Client: The target is a bacterial YCII-related domain-containing protein: MSDVTHYLYKIQPSRPEMLTHGPTPKEAEIVSQHFAYLKQLTEQGVVILAGRTLNTDESSFGIVILQADSETTARQVMNHDPAVKHEVMHAELFPYRIALMAQNDGP

The starting nanobody is: EVQLVESGGGLVQTGGSLRLSCTASGSDTNFYWMGWYRQVPGTQYELVAGILKGGSANYEDSVKGRFTISRDNAKNTLYLQMNSLKPEDTGMYYCAGYNLALNSVSWGQGTQVTVSS

Co-folded model of the target and the binder:
């Protein structure tokens, strides 16, 4: 059992009205890029899980769980997320332990 | 994956009307929010109108009273009724859907609206 190998970043809209009134044109473009970024990283095995809560009030948030060799690398992944880079969403990084996960075998 | 396909654009005289449609198809068409954007060539996109799944709609000031957005959730179709059209309404109109669960926005290919004087 060596060092931390998973990180989580919590992500939320910088402008709550994006959820209640819809995205501005810039927000819509960046959110589209954000999804493509996470999809690519998931296909590469860097992102383990990405998802969000389905409520639309200000307590709504998403999470991204990723693998990285260091906090520095994990922070680079977070900061290169288009939503974070362009400040459409804000994020906070945490070291993370996957304690339990449902098995992916049949019934 | 989801596709958005716009239709109903065309050439119309000032004062005329058009009805745009946008049909969503594919594996996840449950959009929390859908909207119409437009782009005049050489300019940035602007949000024309948007509508939540529950029916609450918002409009850009320049189209209020002239345009009406609506959606038919059973048919996965978004509409924009455009009345009293002006030359400044000319542009490419794009349908977009915000999938809340994926935190993603899908775009259509656009339909041209041209308003002649």
């Amino acid at each position: 059992m060596s060092d931390v190998t998973h990180y989580l970043y919590k992500i939320q809209p910088s402008r709550p009205e994006m959820l209640t009134h819809g995205p501005t044109p810039k927000e819509a473009e960046i959110v589209s890029q954000h999804f493509a970024y996470l999809k690519q990283l998931t296909e590469q095995g860097v992102v383990i899980l990405a998802g969000r809560t389905l409520n639309t009030d200000e307590s709504s948030f998403g999470i991204v769980i990723l693998q990285a060799d260091s906090e520095t690398t994990a922070r680079q992944v977070m900061n290169h997320d288009p939503a974070v880079k362009h400040e459409v969403m804000h994020a906070e990084l945490f070291p993370y332990r996957i304690a339990l996960m449902a098995q992916n075998d049949g019934p | 994956e989801v596709q958005l396909v716009e239709s109903g654009g065309g050439l119309v005289q000032t004062g005329g009307s058009l009805r745009l449609s946008c049909t969503a198809s594919g594996s996840d068409t449950n959009f929390y929010w859908m909207g119409w954007y437009r782009q005049v060539p050489g300019t940035q996109y602007e949000l024309v109108a948007g509508i939540l799944k529950g029916g609450s709609a918002n409009y850009e000031d320049s189209v209020k009273g002239r345009f009406t957005i609506s959606r038919d959730n059973a048919k996965n179709t978004l509409y924009l009724q455009m009345n009293s059209l002006k030359p400044e309404d000319t542009g490419m109109y794009y349908c977009a859907g915000y999938n809340l669960a994926l935190n993603s926005v899908s775009w259509g290919q656009g339909t041209q609206v041209t308003v002649s004087s």

Consultant: Every structure and outcome here is computed, and none is measured.

Client: Numbering sequentially along each chain, binder Tyr98 in CDR3 rests on target Leu19. I'm deciding whether to order Tyr98Trp. Is it predicted to bind better or worse?

Consultant: Worse; predicted binding drops, so Tyr98 stays. Tryptophan reaches target Met18 and Pro23 as well as Leu19, but binder Trp107 loses target Ala28. The larger ring may shift how the nanobody sits.

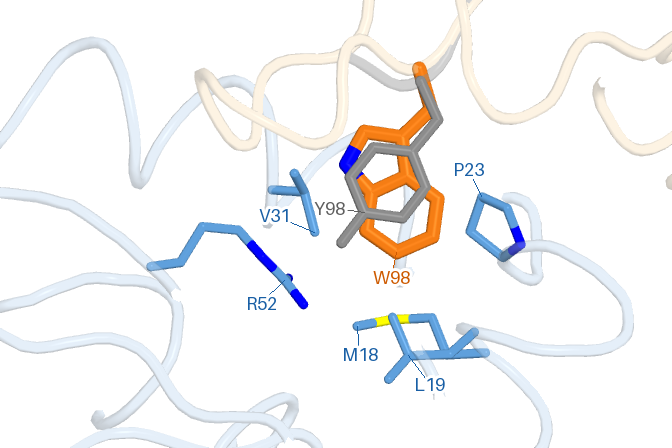
Tyr98Trp beside target Met18, Leu19 and Pro23, with the old side chain gray, the new one orange and target residues blue. Dashes in these pictures mark polar contacts in a single prediction; only those that persist from model to model count as bonds in the text.

Client: Binder Leu102, also in CDR3, lies against target Phe35, as Tyr98 does against Leu19. Is Tyr98Val with Leu102Ser expected to increase affinity?

Consultant: No; a large decrease is expected, and no reliable binding pose emerges. Both edits shrink side chains that cover nonpolar target surface, which may explain the loss, though their effects can't be separated.

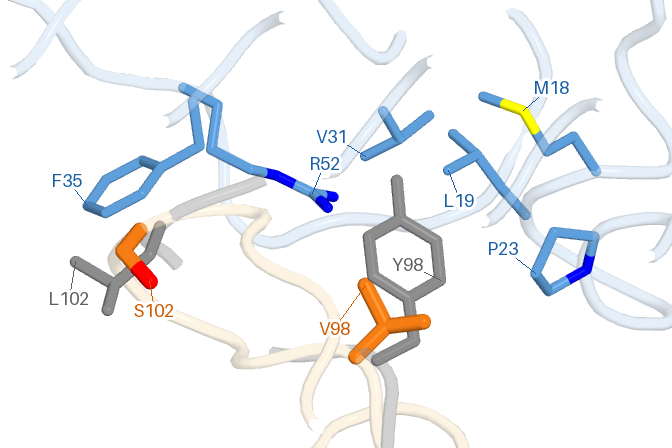
Tyr98Val and Leu102Ser with target Leu19, Phe35 and Arg52.

Client: Binder Asn103 in CDR3 hydrogen-bonds to target His34. How does binding shift, if at all, with Asn103Lys?

Consultant: It shifts sharply downward in the prediction, and the nanobody can't be placed with confidence. A long, positively charged lysine probably can't reproduce the short amide's bond to the histidine.

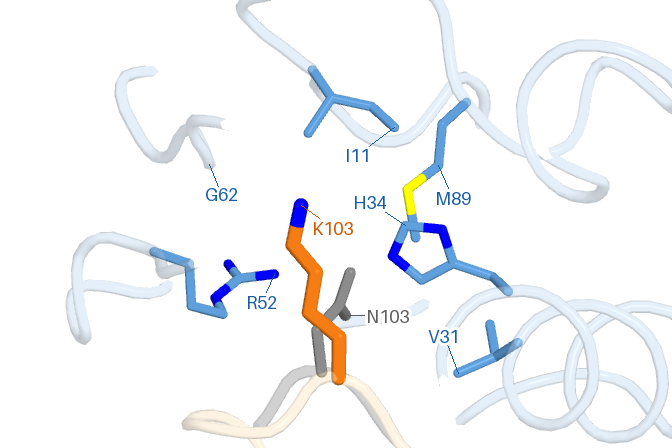
Asn103Lys with target Val31, His34, Arg52 and Met89.

Client: Binder Ser104 in CDR3 touches target Phe35, and Tyr98 covers target Leu19. Would Tyr98His with Ser104Thr bind better or worse?

Consultant: Far worse, as modelled, with no dependable pose to inspect. Histidine is smaller and more polar than tyrosine, while threonine adds a branch near the backbone; either could disturb the loop.

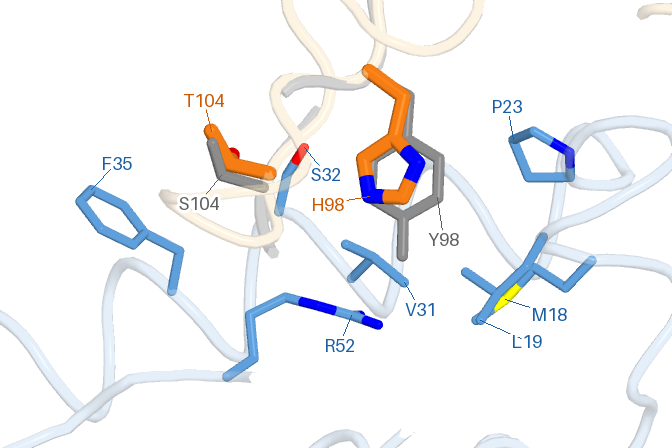
Tyr98His and Ser104Thr with target Leu19, Ser32 and Phe35.

Client: In CDR1, binder Trp33 lies on target Gly22 and Pro23. Is Trp33Phe expected to raise affinity?

Consultant: Yes, an increase is expected, making this the best design so far. Phenylalanine keeps both contacts and adds target His21. Binder Asn58 gains a hydrogen bond to the His21 backbone, and Tyr98 gains one to target Arg52. The smaller ring may let its neighbours settle more closely against the target.

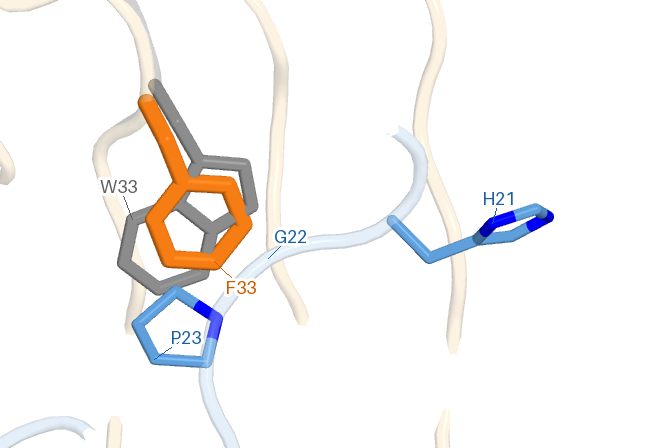
Trp33Phe with target His21, Gly22 and Pro23.

Client: Binder Tyr32 in CDR1 touches target Leu19 and Thr56 and hydrogen-bonds to the Leu19 backbone. With Phe33 in place, how does Tyr32Met shift binding?

Consultant: Predicted binding shifts downward. Methionine still touches Leu19 but loses the backbone bond and Thr56, and binder Tyr98 loses its bond to target Arg52. Methionine's side chain can't donate a hydrogen bond, though that alone may not explain the drop.

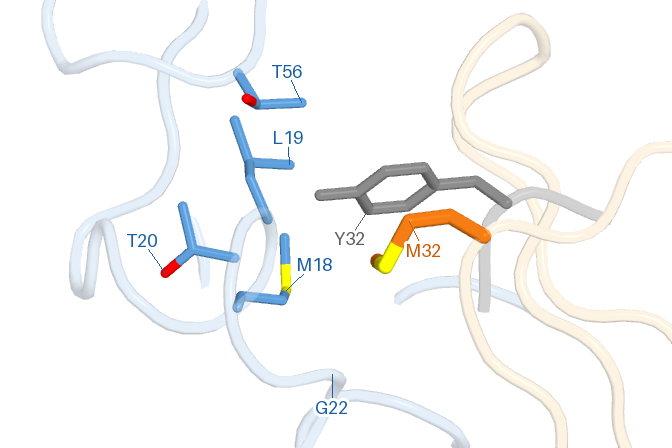
Tyr32Met with target Leu19, Thr20 and Thr56.

Client: Binder Leu100 in CDR3 sits against target Arg52 and Leu54. If I order Leu100Ser, should I expect better or worse binding?

Consultant: Much worse, by the prediction. Ser100 bonds to Arg52 through its backbone, but the leucine's packing is gone. Binder Tyr32 and Tyr98 lose their hydrogen bonds, and Leu102 leaves target Phe35. Nonpolar bulk here probably helps brace the wider interface.

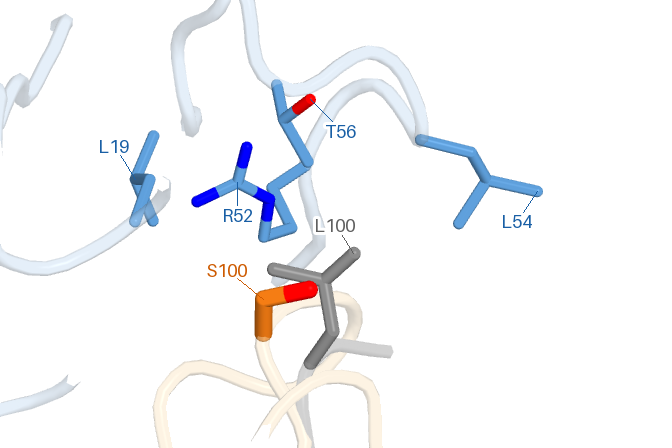
Leu100Ser with target Leu19, Arg52 and Leu54.

Client: Binder Tyr98 contacts target Leu19 and Arg52, and Leu100 contacts Arg52 and Leu54. Is Tyr98Asp with Leu100Ile expected to increase affinity?

Consultant: No; a steep decrease is expected, with no trustworthy pose. An aspartate near arginine can look attractive, but it gives up the aromatic surface, and isoleucine moves the side chain's branch. Either could be responsible.

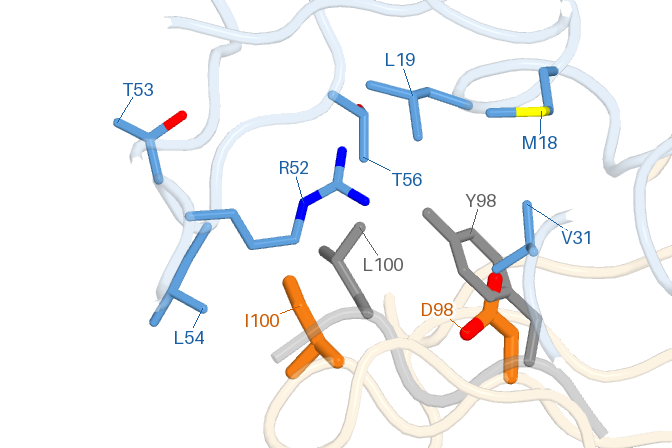
Tyr98Asp and Leu100Ile with target Leu19, Arg52 and Leu54.

Client: Binder Leu52 in CDR2 only grazes target Leu19 and Thr20. Can you tell me how binding shifts with Leu52Asn?

Consultant: Computed binding shifts far downward. Asparagine makes no lasting target contact, and binder Tyr32 loses both its packing and its hydrogen bond with target Leu19. The leucine may support neighbouring binder residues, a role its slight contact would hide.

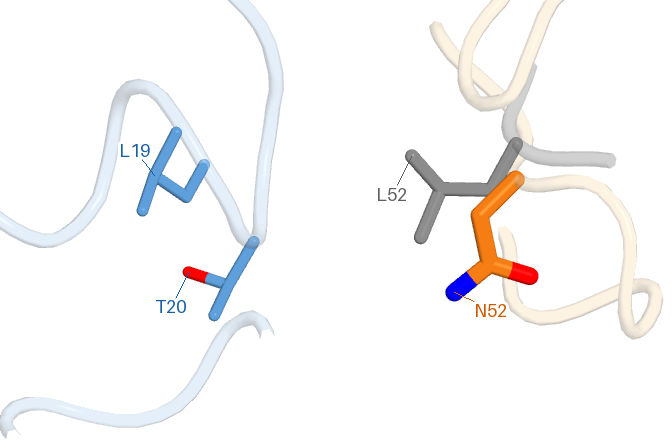
Leu52Asn with target Leu19 and Thr20.

Client: Binder Phe33 covers target His21, Gly22 and Pro23, while Asn103 bonds to target His34. Is Phe33Leu with Asn103Tyr better or worse than the best design so far?

Consultant: Far worse in predicted binding, and the pose is uncertain. Losing the flat ring could matter, as could replacing the small amide with a bulky residue. The latter would agree with Asn103Lys, but this pair doesn't isolate it.

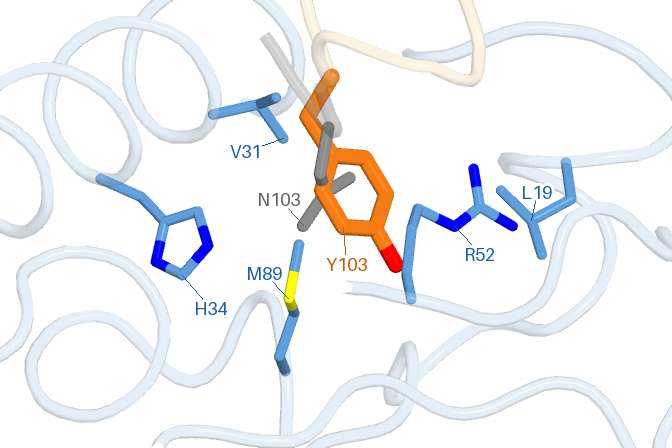
Asn103Tyr with target Val31, His34 and Met89.

Client: Is Phe33Trp with Ser104His expected to increase affinity? Binder Phe33 lies along target His21 to Pro23, and Ser104 meets target Phe35.

Consultant: No; a decrease is expected. Tryptophan keeps the packing and bonds to the His21 backbone, and histidine touches target Ser32 as well as Phe35. Binder Tyr98, however, loses its bond to target Arg52. Undoing the earlier Phe33 gain may be enough to explain this, so the histidine's effect is unclear.

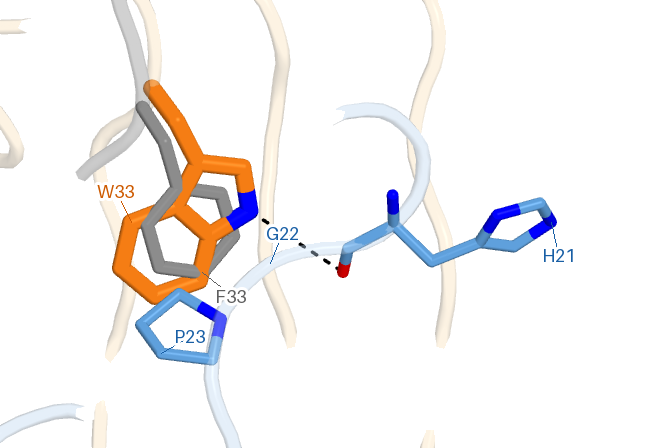
Phe33Trp with target His21, Gly22 and Pro23.

Client: Binder Lys53 in CDR2 has no consistent contact with the target. Does Lys53Asp shift binding?

Consultant: It doesn't shift appreciably in the prediction, so Lys53 stays. Aspartate finds no regular partner either, although binder Phe33 loses target His21. Reversing the charge probably matters little because this side chain lies outside the interface.

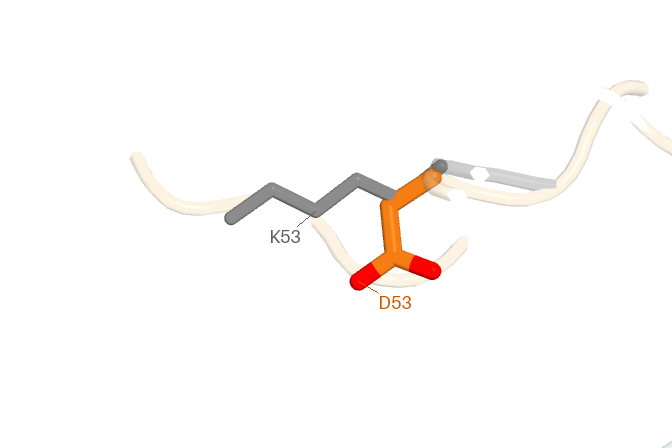
Lys53Asp, with no target residue close enough to be drawn.

Client: Binder Phe33 rests on target His21 to Pro23, and Tyr98 engages target Leu19 and Arg52. Would Phe33Lys with Tyr98Phe bind better or worse?

Consultant: Far worse; modelled binding drops, and the nanobody adopts a different pose. Lys33 bonds to the backbone of target Gln44 and Gly45, while Phe98 meets target Gln40, Leu41 and Gln44. These contacts probably reflect loss of the original fit, through the new charge, the missing hydroxyl or both.

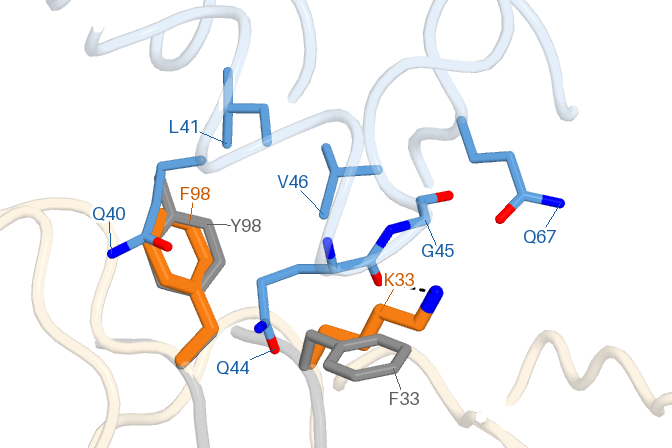
Phe33Lys and Tyr98Phe with target Gln40, Leu41, Gln44 and Gly45, the earlier binder overlaid on the variant's pose.

Client: Binder Tyr32 bonds to the target Leu19 backbone and touches Leu19 and Thr56. Is Tyr32Thr expected to increase affinity?

Consultant: No; essentially no change is expected, and the edit isn't kept. Threonine makes no stable target contact, and binder Asn58 and Tyr98 lose their hydrogen bonds. New packing may compensate: binder Leu47 meets target Pro25, Tyr98 meets Pro23, and Leu100 meets Leu19. The contacts don't clearly explain why threonine is tolerated when methionine is not.

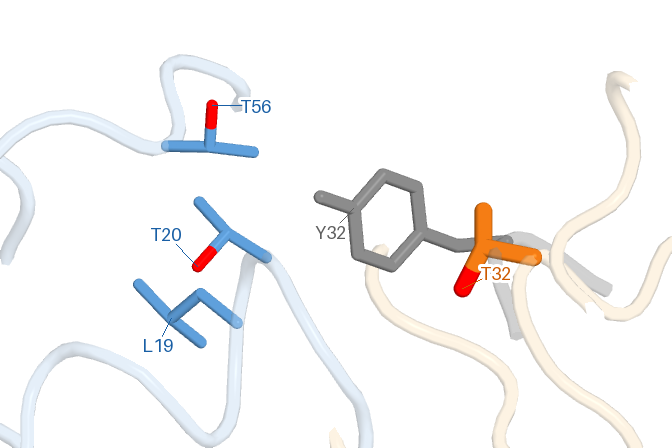
Tyr32Thr with target Leu19, Thr20 and Thr56.

Client: Binder Ser104 sits against target Phe35. Which way, if any, does Ser104Asn move binding?

Consultant: Predicted binding moves upward, and Asn104 joins Phe33 in the best design so far. It touches the same Phe35 and gains no new partner, so the contacts don't explain the improvement. The amide may simply fit the ring better or steady CDR3.

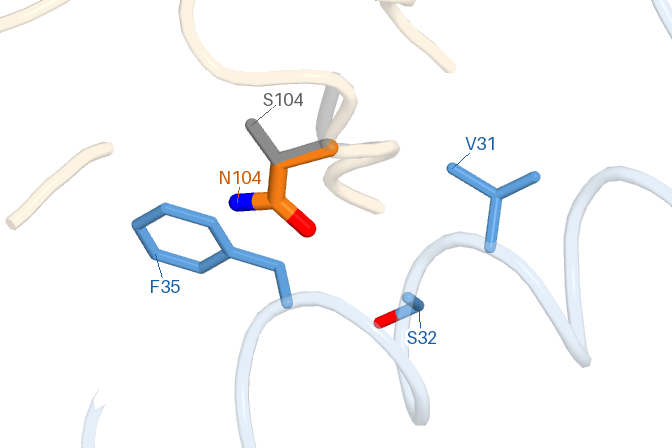
Ser104Asn with target Val31, Ser32 and Phe35.

Client: Binder Leu102 also leans on target Phe35. I'm considering ordering Leu102Val. Is it better or worse?

Consultant: Worse; computed binding drops, so Leu102 stays. Valine still touches Phe35, but binder Tyr98 loses its bond to target Arg52. The shorter side chain may cover the ring less well or make the loop adjust to reach it.

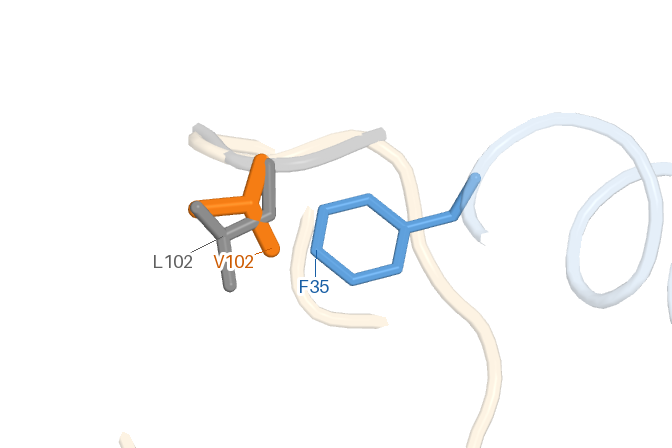
Leu102Val with target Phe35.

Client: Binder Tyr32 touches target Leu19 and Thr56 and bonds to the Leu19 backbone, while Asn58 in CDR2 bonds to the target His21 backbone. Is Tyr32His with Asn58Asp expected to increase affinity?

Consultant: Yes, an increase is expected, and both edits are carried forward. Histidine keeps the Leu19 hydrogen bond without the tyrosine's packing, and aspartate has no persistent target contact. Binder Leu52 now rests on target Thr20, and Tyr98 on Pro23. A compact hydrogen-bond donor at 32 may allow a closer fit, but neither edit can be credited alone.

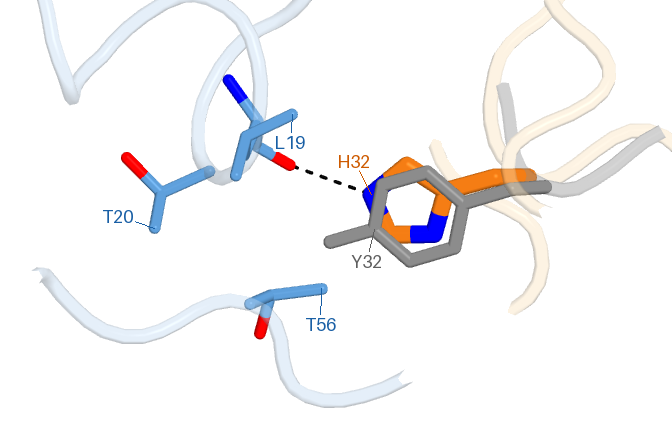
Tyr32His with target Leu19, Thr20 and Thr56.

Client: Binder Val105 in CDR3 touches target Ala28 and Val31, and its backbone bonds to target Ser32. Binder Phe33 covers target His21 to Pro23. How does binding shift with Phe33Glu and Val105Tyr?

Consultant: It shifts far downward in the prediction, leaving no convincing pose. Glutamate puts a charge where a ring covers glycine and proline, and tyrosine may be too large against the target helix. Either could spoil the fit.

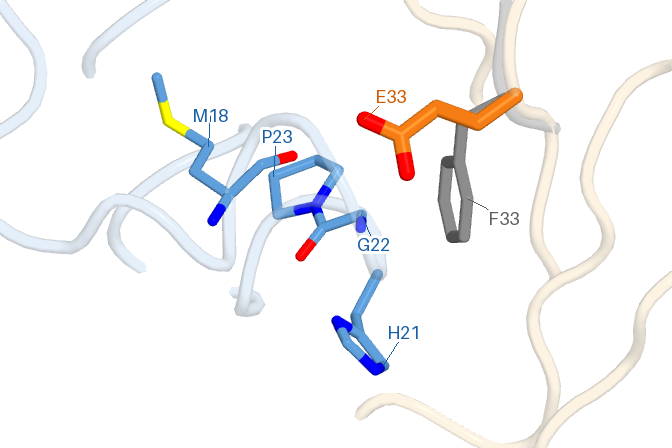
Phe33Glu with target His21, Gly22 and Pro23, the variant overlaid on the earlier design's pose.

Client: Which design comes out best overall?

Consultant: The one carrying Tyr32His, Trp33Phe, Asn58Asp and Ser104Asn, which is predicted to bind far better than the start, with a confidently modelled interface: EVQLVESGGGLVQTGGSLRLSCTASGSDTNFHFMGWYRQVPGTQYELVAGILKGGSADYEDSVKGRFTISRDNAKNTLYLQMNSLKPEDTGMYYCAGYNLALNNVSWGQGTQVTVSS

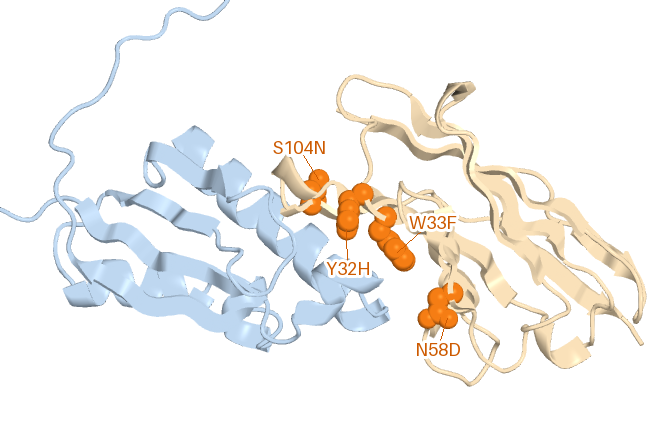
The whole final complex, with the target pale blue, the binder pale orange and side chains that differ from the start as orange spheres.

Client: What does this target want from a binder?

Consultant: Around target Leu19 to Pro23, the predictions favor rings of the appropriate size: phenylalanine at binder position 33 and tyrosine at 98, which also bonds to target Arg52. Tryptophan does worse at both. Position 32 is more permissive, with histidine, alongside Asp58, bonding to the target Leu19 backbone.

In CDR3, they favor leucines at 100 and 102 against target Arg52 and Phe35, and asparagines at 103 and 104 against target His34 and Phe35. Binder Val105 covers target Ala28 and Val31. The framework contributes too, though no variant tests it: binder Tyr37, Tyr45 and Leu47 gather around target Pro25, Trp107 touches target Ala28, and Glu1 forms a salt bridge with target Lys39.

The predictions argue against small polar replacements for binder Leu52 or Leu100, shortening Leu102, methionine at 32 and lysine at 103. Charges at 33, smaller residues at 98 and bulk at 105 also look unfavorable, though they appear only in paired edits. Extra contacts alone are no guarantee of better predicted binding, so judge each edit by what happens to its neighbours as well.